# Tuning a minibinder against phosphoglycerate mutase

The starting design was an 83-residue minibinder that laid its second strand alongside a strand of phosphoglycerate mutase from Alphaproteobacteria, with its two helices adding contacts nearby. All structures and outcomes here are computed predictions, untested by experiment.

Target sequence: MKHLLLFRHAKSSWVNMDLLDFDRPLNERGMQAAQNMANYLSQHLPLPDVILCSTAHRTRQTLSALLQVYAHPVDIALRRCLYHASEAVLIDEIAKVGTPDVLMLIGHNPGLEVCAHLLCGTGDEKLRADLASKFPTAACVHLTFDISDWAEVKQTKGTLADFIKPRALDVD

Starting binder: MKKLLVIIIPANSPTLADALDYAMEKNLEADIFIVNVKGKLYVVAIVPTEEEDINIGTGVSEEDYKEAYKIALKRYEELEKKR

Structure prediction before any mutation:
């Protein structure tokens, strides 16, 4: 059983109009959402063995929130090809990971959302409908695959095990 | 053999994000490892460079730096074989 966590970066700031998109940081709400999600993911979902992360400022900041709470060995790759990557590129990079059991990818829409839709074969109907509706900032999709190597991901579909959104954590 | 920028900083450091930003400004790509040395967690960023080997430790003793470096470099070399 392999686990894929697709984690969209948290909400970014538009305060500094002179920044290129690549350099745009999280806003205050985004920082809080990233921290809340990091705490939740570290306590309730499988812990990643490998993290693939886009090199954009906002994805690095989202990663930093995870690094402050994860207390287990993790291999992390920051890769420019993941910046606004298409779903095809995302799936190619996932397929290269090899045998680690738990893989997280921190990236951007629309590629991340399309990737999640393409890889989702089964799962709870309410979760699937929710995912089909919207993949918001700082949300995380949890897919499971009955595979032994990530190269097999191109030949199969996963089961949607969970879909965690930051608003669900902010009720109080 | 490639030249490497290696940054090691405690995982609970308040300057962790600044350290990652520095690594990214050099090359935009990095491999990052969380390693345990004597019960303490360190983040090790390894960035390939064309110029020279650079070793930076922030909030880490020389002894812990060397051990964290050794652990992370082994993982880094395993990843490089897959590329």
């Amino acid at each position: 059983m392999k686990h894929l966590l697709l984690f969209r970066h948290a909400k970014s700031s538009w305060v500094n109009m002179d920044l290129l998109d690549f350099d745009r940081p999280l806003n205050e709400r985004g920082m809080q959402a990233a921290q809340n999600m990091a705490n939740y993911l570290s306590q309730h979902l499988p812990l990643p063995d490998v993290i693939l992360c886009s090199t954009a400022h906002r994805t690095r900041q989202t990663l930093s929130a995870l690094l402050q709470v994860y207390a287990h060995p993790v291999d992390i790759a920051l890769r420019r090809c993941l910046y606004h990557a298409s779903e095809a590129v995302l799936i190619d990079e996932i397929a290269k990971v090899g045998t680690p059991d738990v893989l997280m990818l921190i990236g951007h829409n629309p590629g991340l959302e399309v990737c999640a839709h393409l890889l989702c074969g089964t799962g709870d109907e309410k979760l699937r409908a929710d995912l089909a509706s919207k993949f918001p900032t700082a949300a995380c999709v949890h897919l499971t695959f009955d595979i032994s190597d990530w190269a097999e991901v191109k030949q199969t579909k996963g089961t949607l095990a969970d879909f965690i959104k930051p608003r669900a954590l902010d009720v109080d | 053999m490639k030249k490497l920028l290696v940054i090691i900083i405690p995982a609970n450091s308040p300057t962790l994000a600044d350290a990652l930003d520095y690594a990214m400004e050099k090359n935009l790509e990095a491999d990052i490892f969380i390693v345990n040395v004597k019960g303490k967690l360190y983040v090790v960023a390894i960035v390939p460079t064309e110029e020279e080997d650079i070793n930076i430790g922030t909030g880490v003793s020389e002894e812990d730096y060397k051990e964290a470096y050794k652990i992370a470099l082994k993982r880094y070399e395993e990843l490089e074989k897959k590329r």

Binder A30, I32 and I34 formed backbone hydrogen bonds with target L78, I76 and V74, respectively. Salt bridges joined binder D21 to target R60, binder D31 to target R79, and binder R75 to target D75.

Each mutant was made from, and compared with, the current lead, initially this design. Below, residues belong to the binder unless marked as the target's.

## E29Y

E29, in the loop before the second strand, lay against target R79 and R80 and hydrogen-bonded to the latter's backbone. Tyrosine was predicted to weaken binding greatly. No reliable pose emerged, perhaps because a bulky, neutral ring suits two arginines poorly.

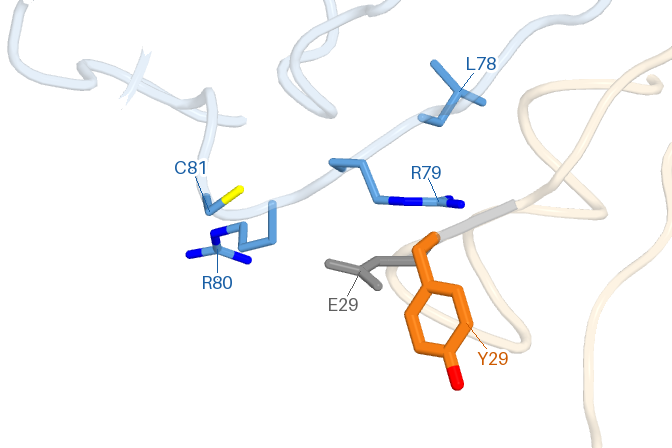
E29Y near target R79 and R80, with the old side chain gray, the new one orange and target residues blue. Each close-up shows one of several predicted models, with close polar atoms joined by dashes; the text follows the consensus of the predictions, so the two can differ.

## D31E

On the second strand, D31 formed a salt bridge with target R79. Lengthening it to glutamate was predicted to be severely damaging, and the binder could not be placed with confidence. Since the charge was unchanged, the position of the carboxylate probably mattered.

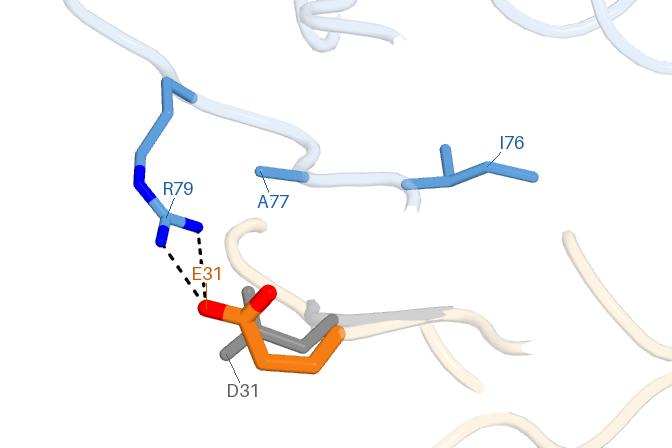
D31E beside target I76, A77 and R79.

## E29K/I32P/R75L

E29 adjoined target R79 and R80, I32 touched target I76 and L78 from the paired strand, and R75 reached target D75 from the second helix. Together, these substitutions were predicted to weaken binding sharply. The pose became uncertain. Charge repulsion, proline's missing backbone NH and the removal of a salt bridge were all plausible causes.

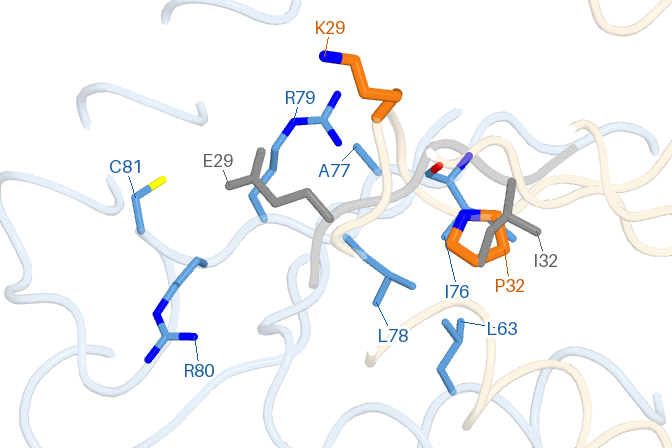
I32P and E29K laid onto the earlier design's pose, near target I76, L78, R79 and R80.

## R75Q

Here only R75, the salt-bridge partner of target D75, was replaced. Predicted binding weakened. Glutamine hardly reached the aspartate, suggesting that arginine's length and charge were useful.

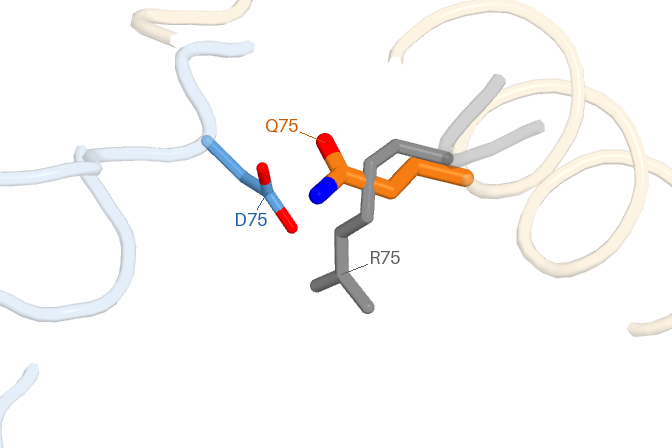
R75Q opposite target D75.

## I34V

I34, on the second strand, touched target L67 and V74. Valine was predicted to strengthen binding, and this mutant became the current lead. V34 kept its backbone hydrogen bond and rested against target P73 and V74, while L41 gained contact with target H72. The smaller side chain, still β-branched, may have let this end of the sheet settle closer.

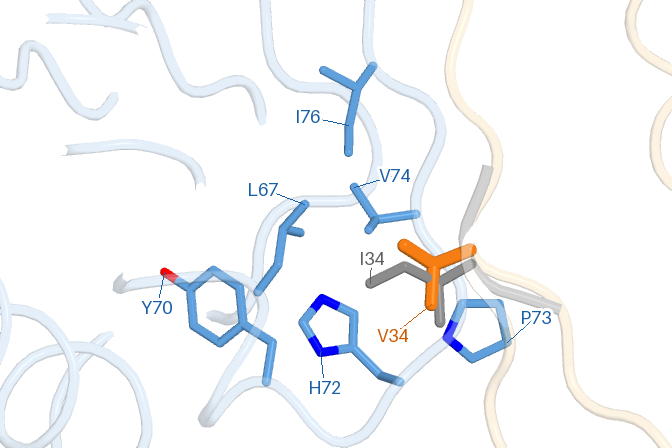
I34V among target L67, H72, P73 and V74.

## A17S/I32T/V47Y

A17, in the first helix, grazed target S64; I32 lay against target I76 and L78; and V47, on the third strand, had no lasting target contact. The combination was predicted to be very damaging and gave no dependable pose. Threonine may have spoiled a hydrophobic patch, or tyrosine crowded the binder's fold, but the effects could not be separated.

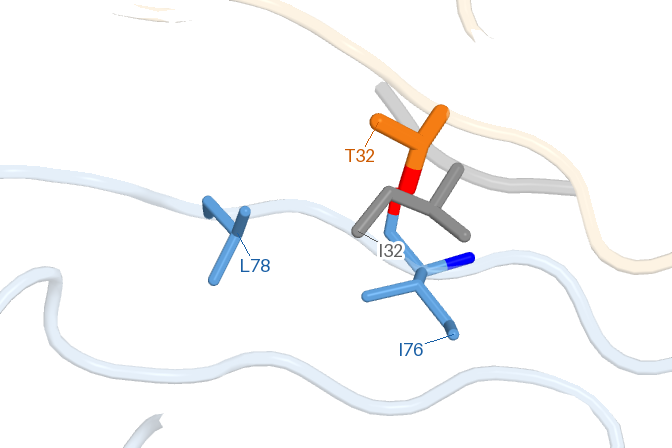
I32T beside target I76 and L78.

## E29D

This substitution shortened the acidic side chain lying against target R79 and R80. It was predicted to strengthen binding greatly and joined I34V in the current lead. D29 retained the hydrogen bond to the backbone of target R80 and added a salt bridge to that residue, probably because its charge was better placed. Nearby, N27 met target F22, while L28 left target F22 and R80.

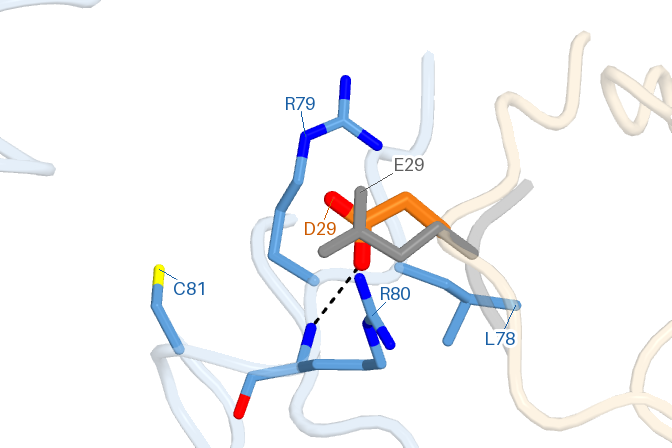
E29D next to target R79 and R80.

## D29L

D29 now held target R80 by both a hydrogen bond and a salt bridge. With leucine, predicted binding fell steeply and no trustworthy pose remained. Leucine resembles aspartate in shape but can make neither interaction, which likely explained the loss.

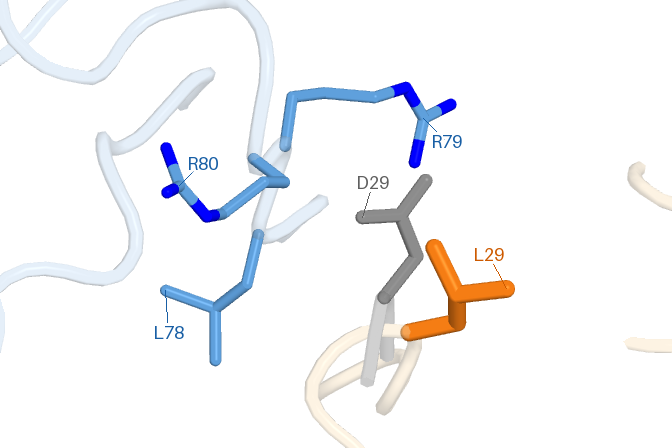
D29L near target L78, R79 and R80.

## D29E/L41F/R75Q

D29 engaged target R79 and R80, L41 on the third strand touched target A71 and H72, and R75 paired with target D75. Changing all three was predicted to be highly damaging. Although F41 additionally reached target P73, both salt bridges disappeared and N27 left target F22. Glutamate at 29 and glutamine at 75 had each compared poorly before, so phenylalanine was not necessarily at fault.

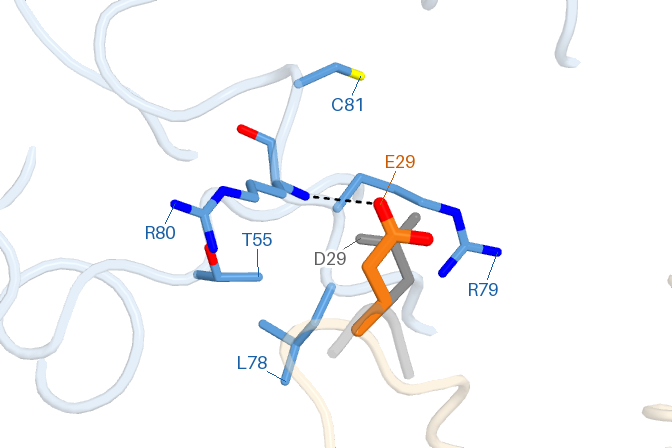
D29E with target T55, R79 and R80.

## M24Y

From the first helix, M24 contacted target T55, R60 and L78. Tyrosine was predicted to be tolerated, leaving binding about the same, and was not kept. Y24 still touched target R60 and L78, and L28 gained target F22, T55 and R60. Losses may have offset these gains: S13, L16 and D21 parted from target Q68, L67 and R60, respectively.

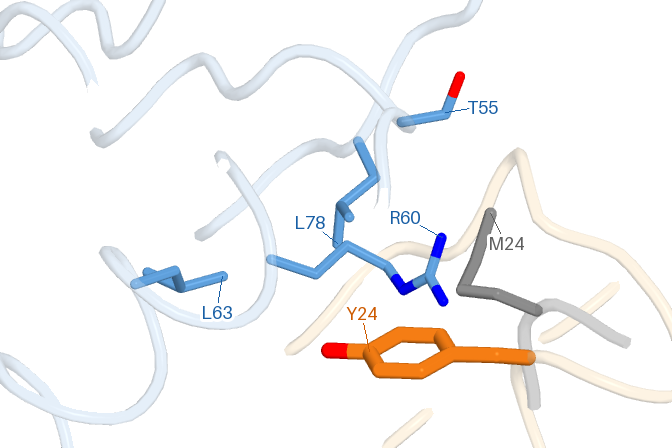
M24Y among target T55, R60, L63 and L78.

## A17Y

A17 only brushed target S64. Enlarging it to tyrosine was predicted to weaken binding. The ring made fuller contact with that serine and N27 reached target R80, so the contacts did not explain the decline.

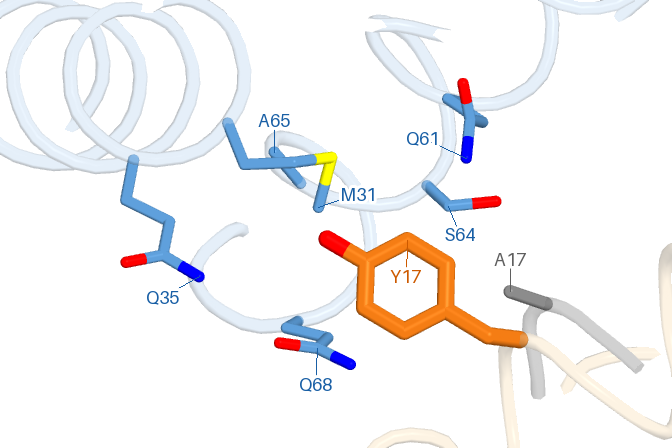
A17Y near target Q61, S64 and Q68.

## L20I/L28E

L20, in the first helix, lightly touched target R60, S64 and L67, while loop residue L28 skimmed target T55. The pair was predicted to be advantageous, and both entered the current lead. I20 added a faint contact with target L78, E28 settled against target R80, and N27 lost target F22. Another acid near the target's arginines may have helped, though neither substitution was tested alone.

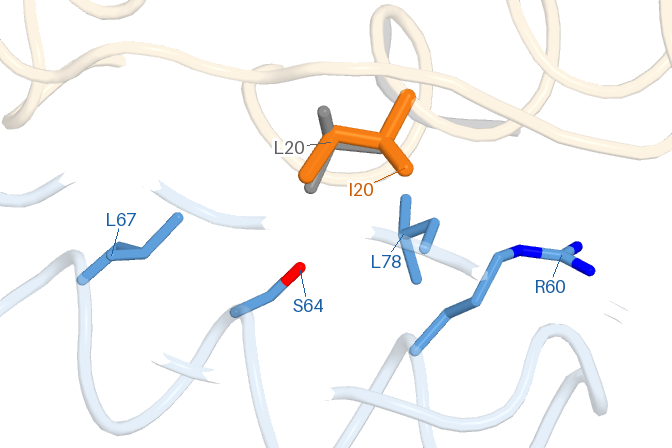
L20I facing target R60, S64, L67 and L78.

## V43Y

V43, on the third strand, made no persistent contact with the target. Tyrosine here was predicted to be damaging. Yet it touched target L67 and hydrogen-bonded to its backbone, and L41 gained target P73. These contacts left the result unexplained, although the large ring may have strained the binder's own packing.

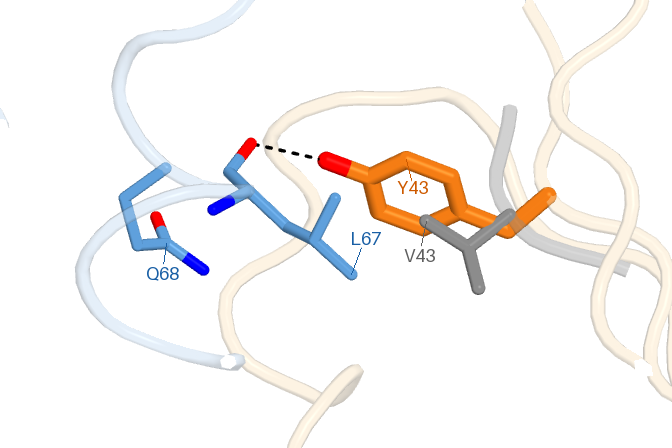
V43Y beside target L67 and Q68.

## S13F/R75Y

The backbone of loop residue S13 hydrogen-bonded to target Q68, and R75 bridged to target D75. Much weaker binding was predicted for this mutant. The pose shifted, F13 had no stable partner, and Y75 offered a hydrogen bond in place of the salt bridge. Contacts were reshuffled elsewhere, with E28 leaving target R80 and M24 moving from target L78 to target F22. Either substitution could have contributed.

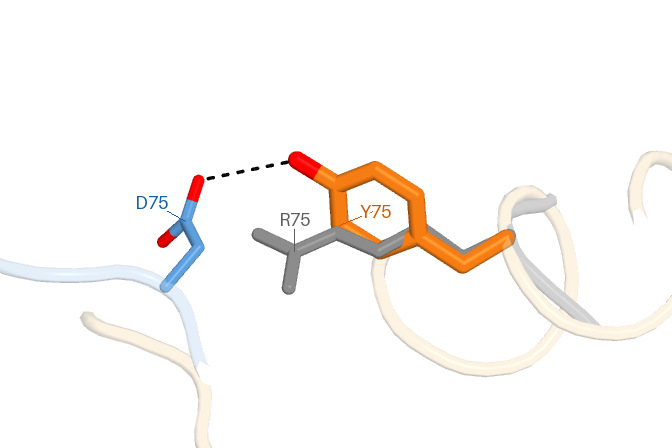
R75Y and target D75, with the old binder laid onto the new pose.

## A30P/F33M/V34K

All three sites lay on the paired strand, where A30 hydrogen-bonded to target L78 and R79, F33 leaned on target D75, and V34 touched target P73 and V74. The substitutions were predicted to weaken binding markedly. Backbone pairing survived, and K34 reached the backbone of target L67 and Y70. However, M33 made only glancing contacts, position 34 lost target P73, and the hydrogen bond to target R79 passed from residue 30 to D29. Poorer packing along the strand was one possible cause.

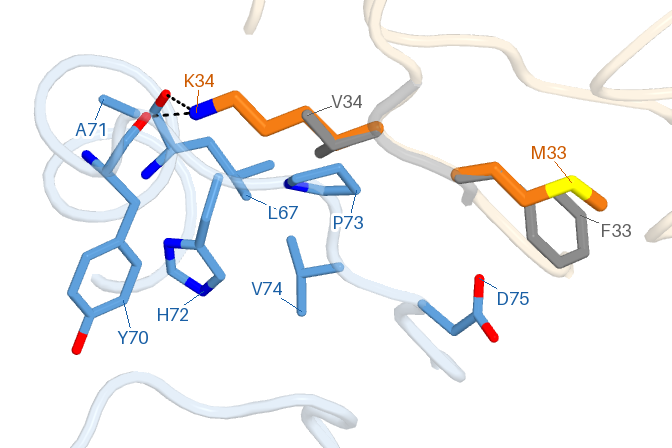
V34K and F33M near target L67, Y70, P73, V74 and D75.

## V6T/A11K/L79M

Neither V6 in the first strand nor L79 in the second helix consistently touched the target, and loop residue A11 only grazed target L67 and Q68. This mutant was predicted to strengthen binding, and all three substitutions were kept. K11 hydrogen-bonded to the backbone of target L67 and Y70, M79 lay across target D75, I76 and A77, and T6 stayed out of the interface. K82 and R83 gained contacts with target V97 and R79, respectively, while S13 lost its bond to target Q68. The reach of lysine and methionine plausibly extended the interface, but no single substitution could be credited.

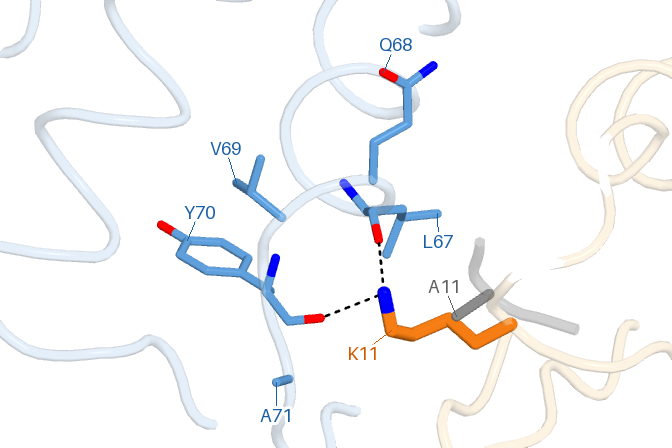
A11K beside target L67, Q68 and Y70.

## V6T/A11K/L20I/L28E/E29D/I34V/L79M

The best design carried these seven substitutions. Its interface was modelled with confidence, and it was predicted to bind far more strongly than the starting design.

Final binder: MKKLLTIIIPKNSPTLADAIDYAMEKNEDADIFVVNVKGKLYVVAIVPTEEEDINIGTGVSEEDYKEAYKIALKRYEEMEKKR

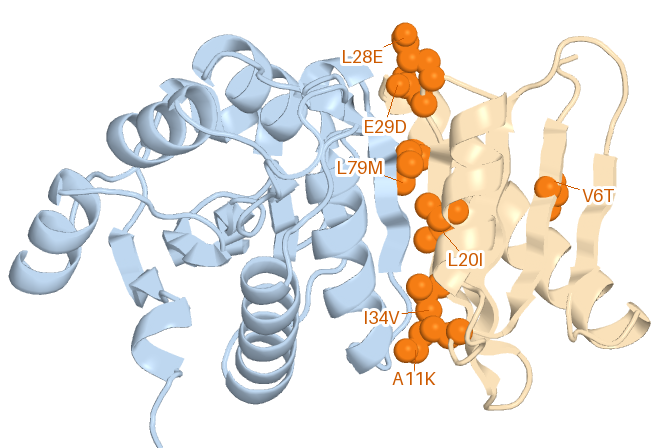
The final complex, with the target pale blue, the binder pale orange and side chains that differ from the start as orange spheres.

## What this target wants from a binder

The predictions favored a strand paired with target V74, I76 and L78 through nonpolar residues: alanine at 30, isoleucine at 32 and, in preference to isoleucine, valine at 34. Near target R79 and R80 they favored short acids, with aspartate ahead of glutamate at both 29 and 31, although the salt bridge from D29 was no longer seen in the final model. Opposite target D75, they preferred to keep the binder's long, positive R75. Isoleucine at 20, glutamate at 28, lysine at 11 and methionine at 79 were supported only in combinations, while position 24 accepted methionine or tyrosine.

The predictions argued against hydrophobic residues at 29, removal of the charge at 75 and, less directly, proline in the paired strand. They also disfavored tyrosine at 17 or 43, where extra contacts came with weaker predicted binding.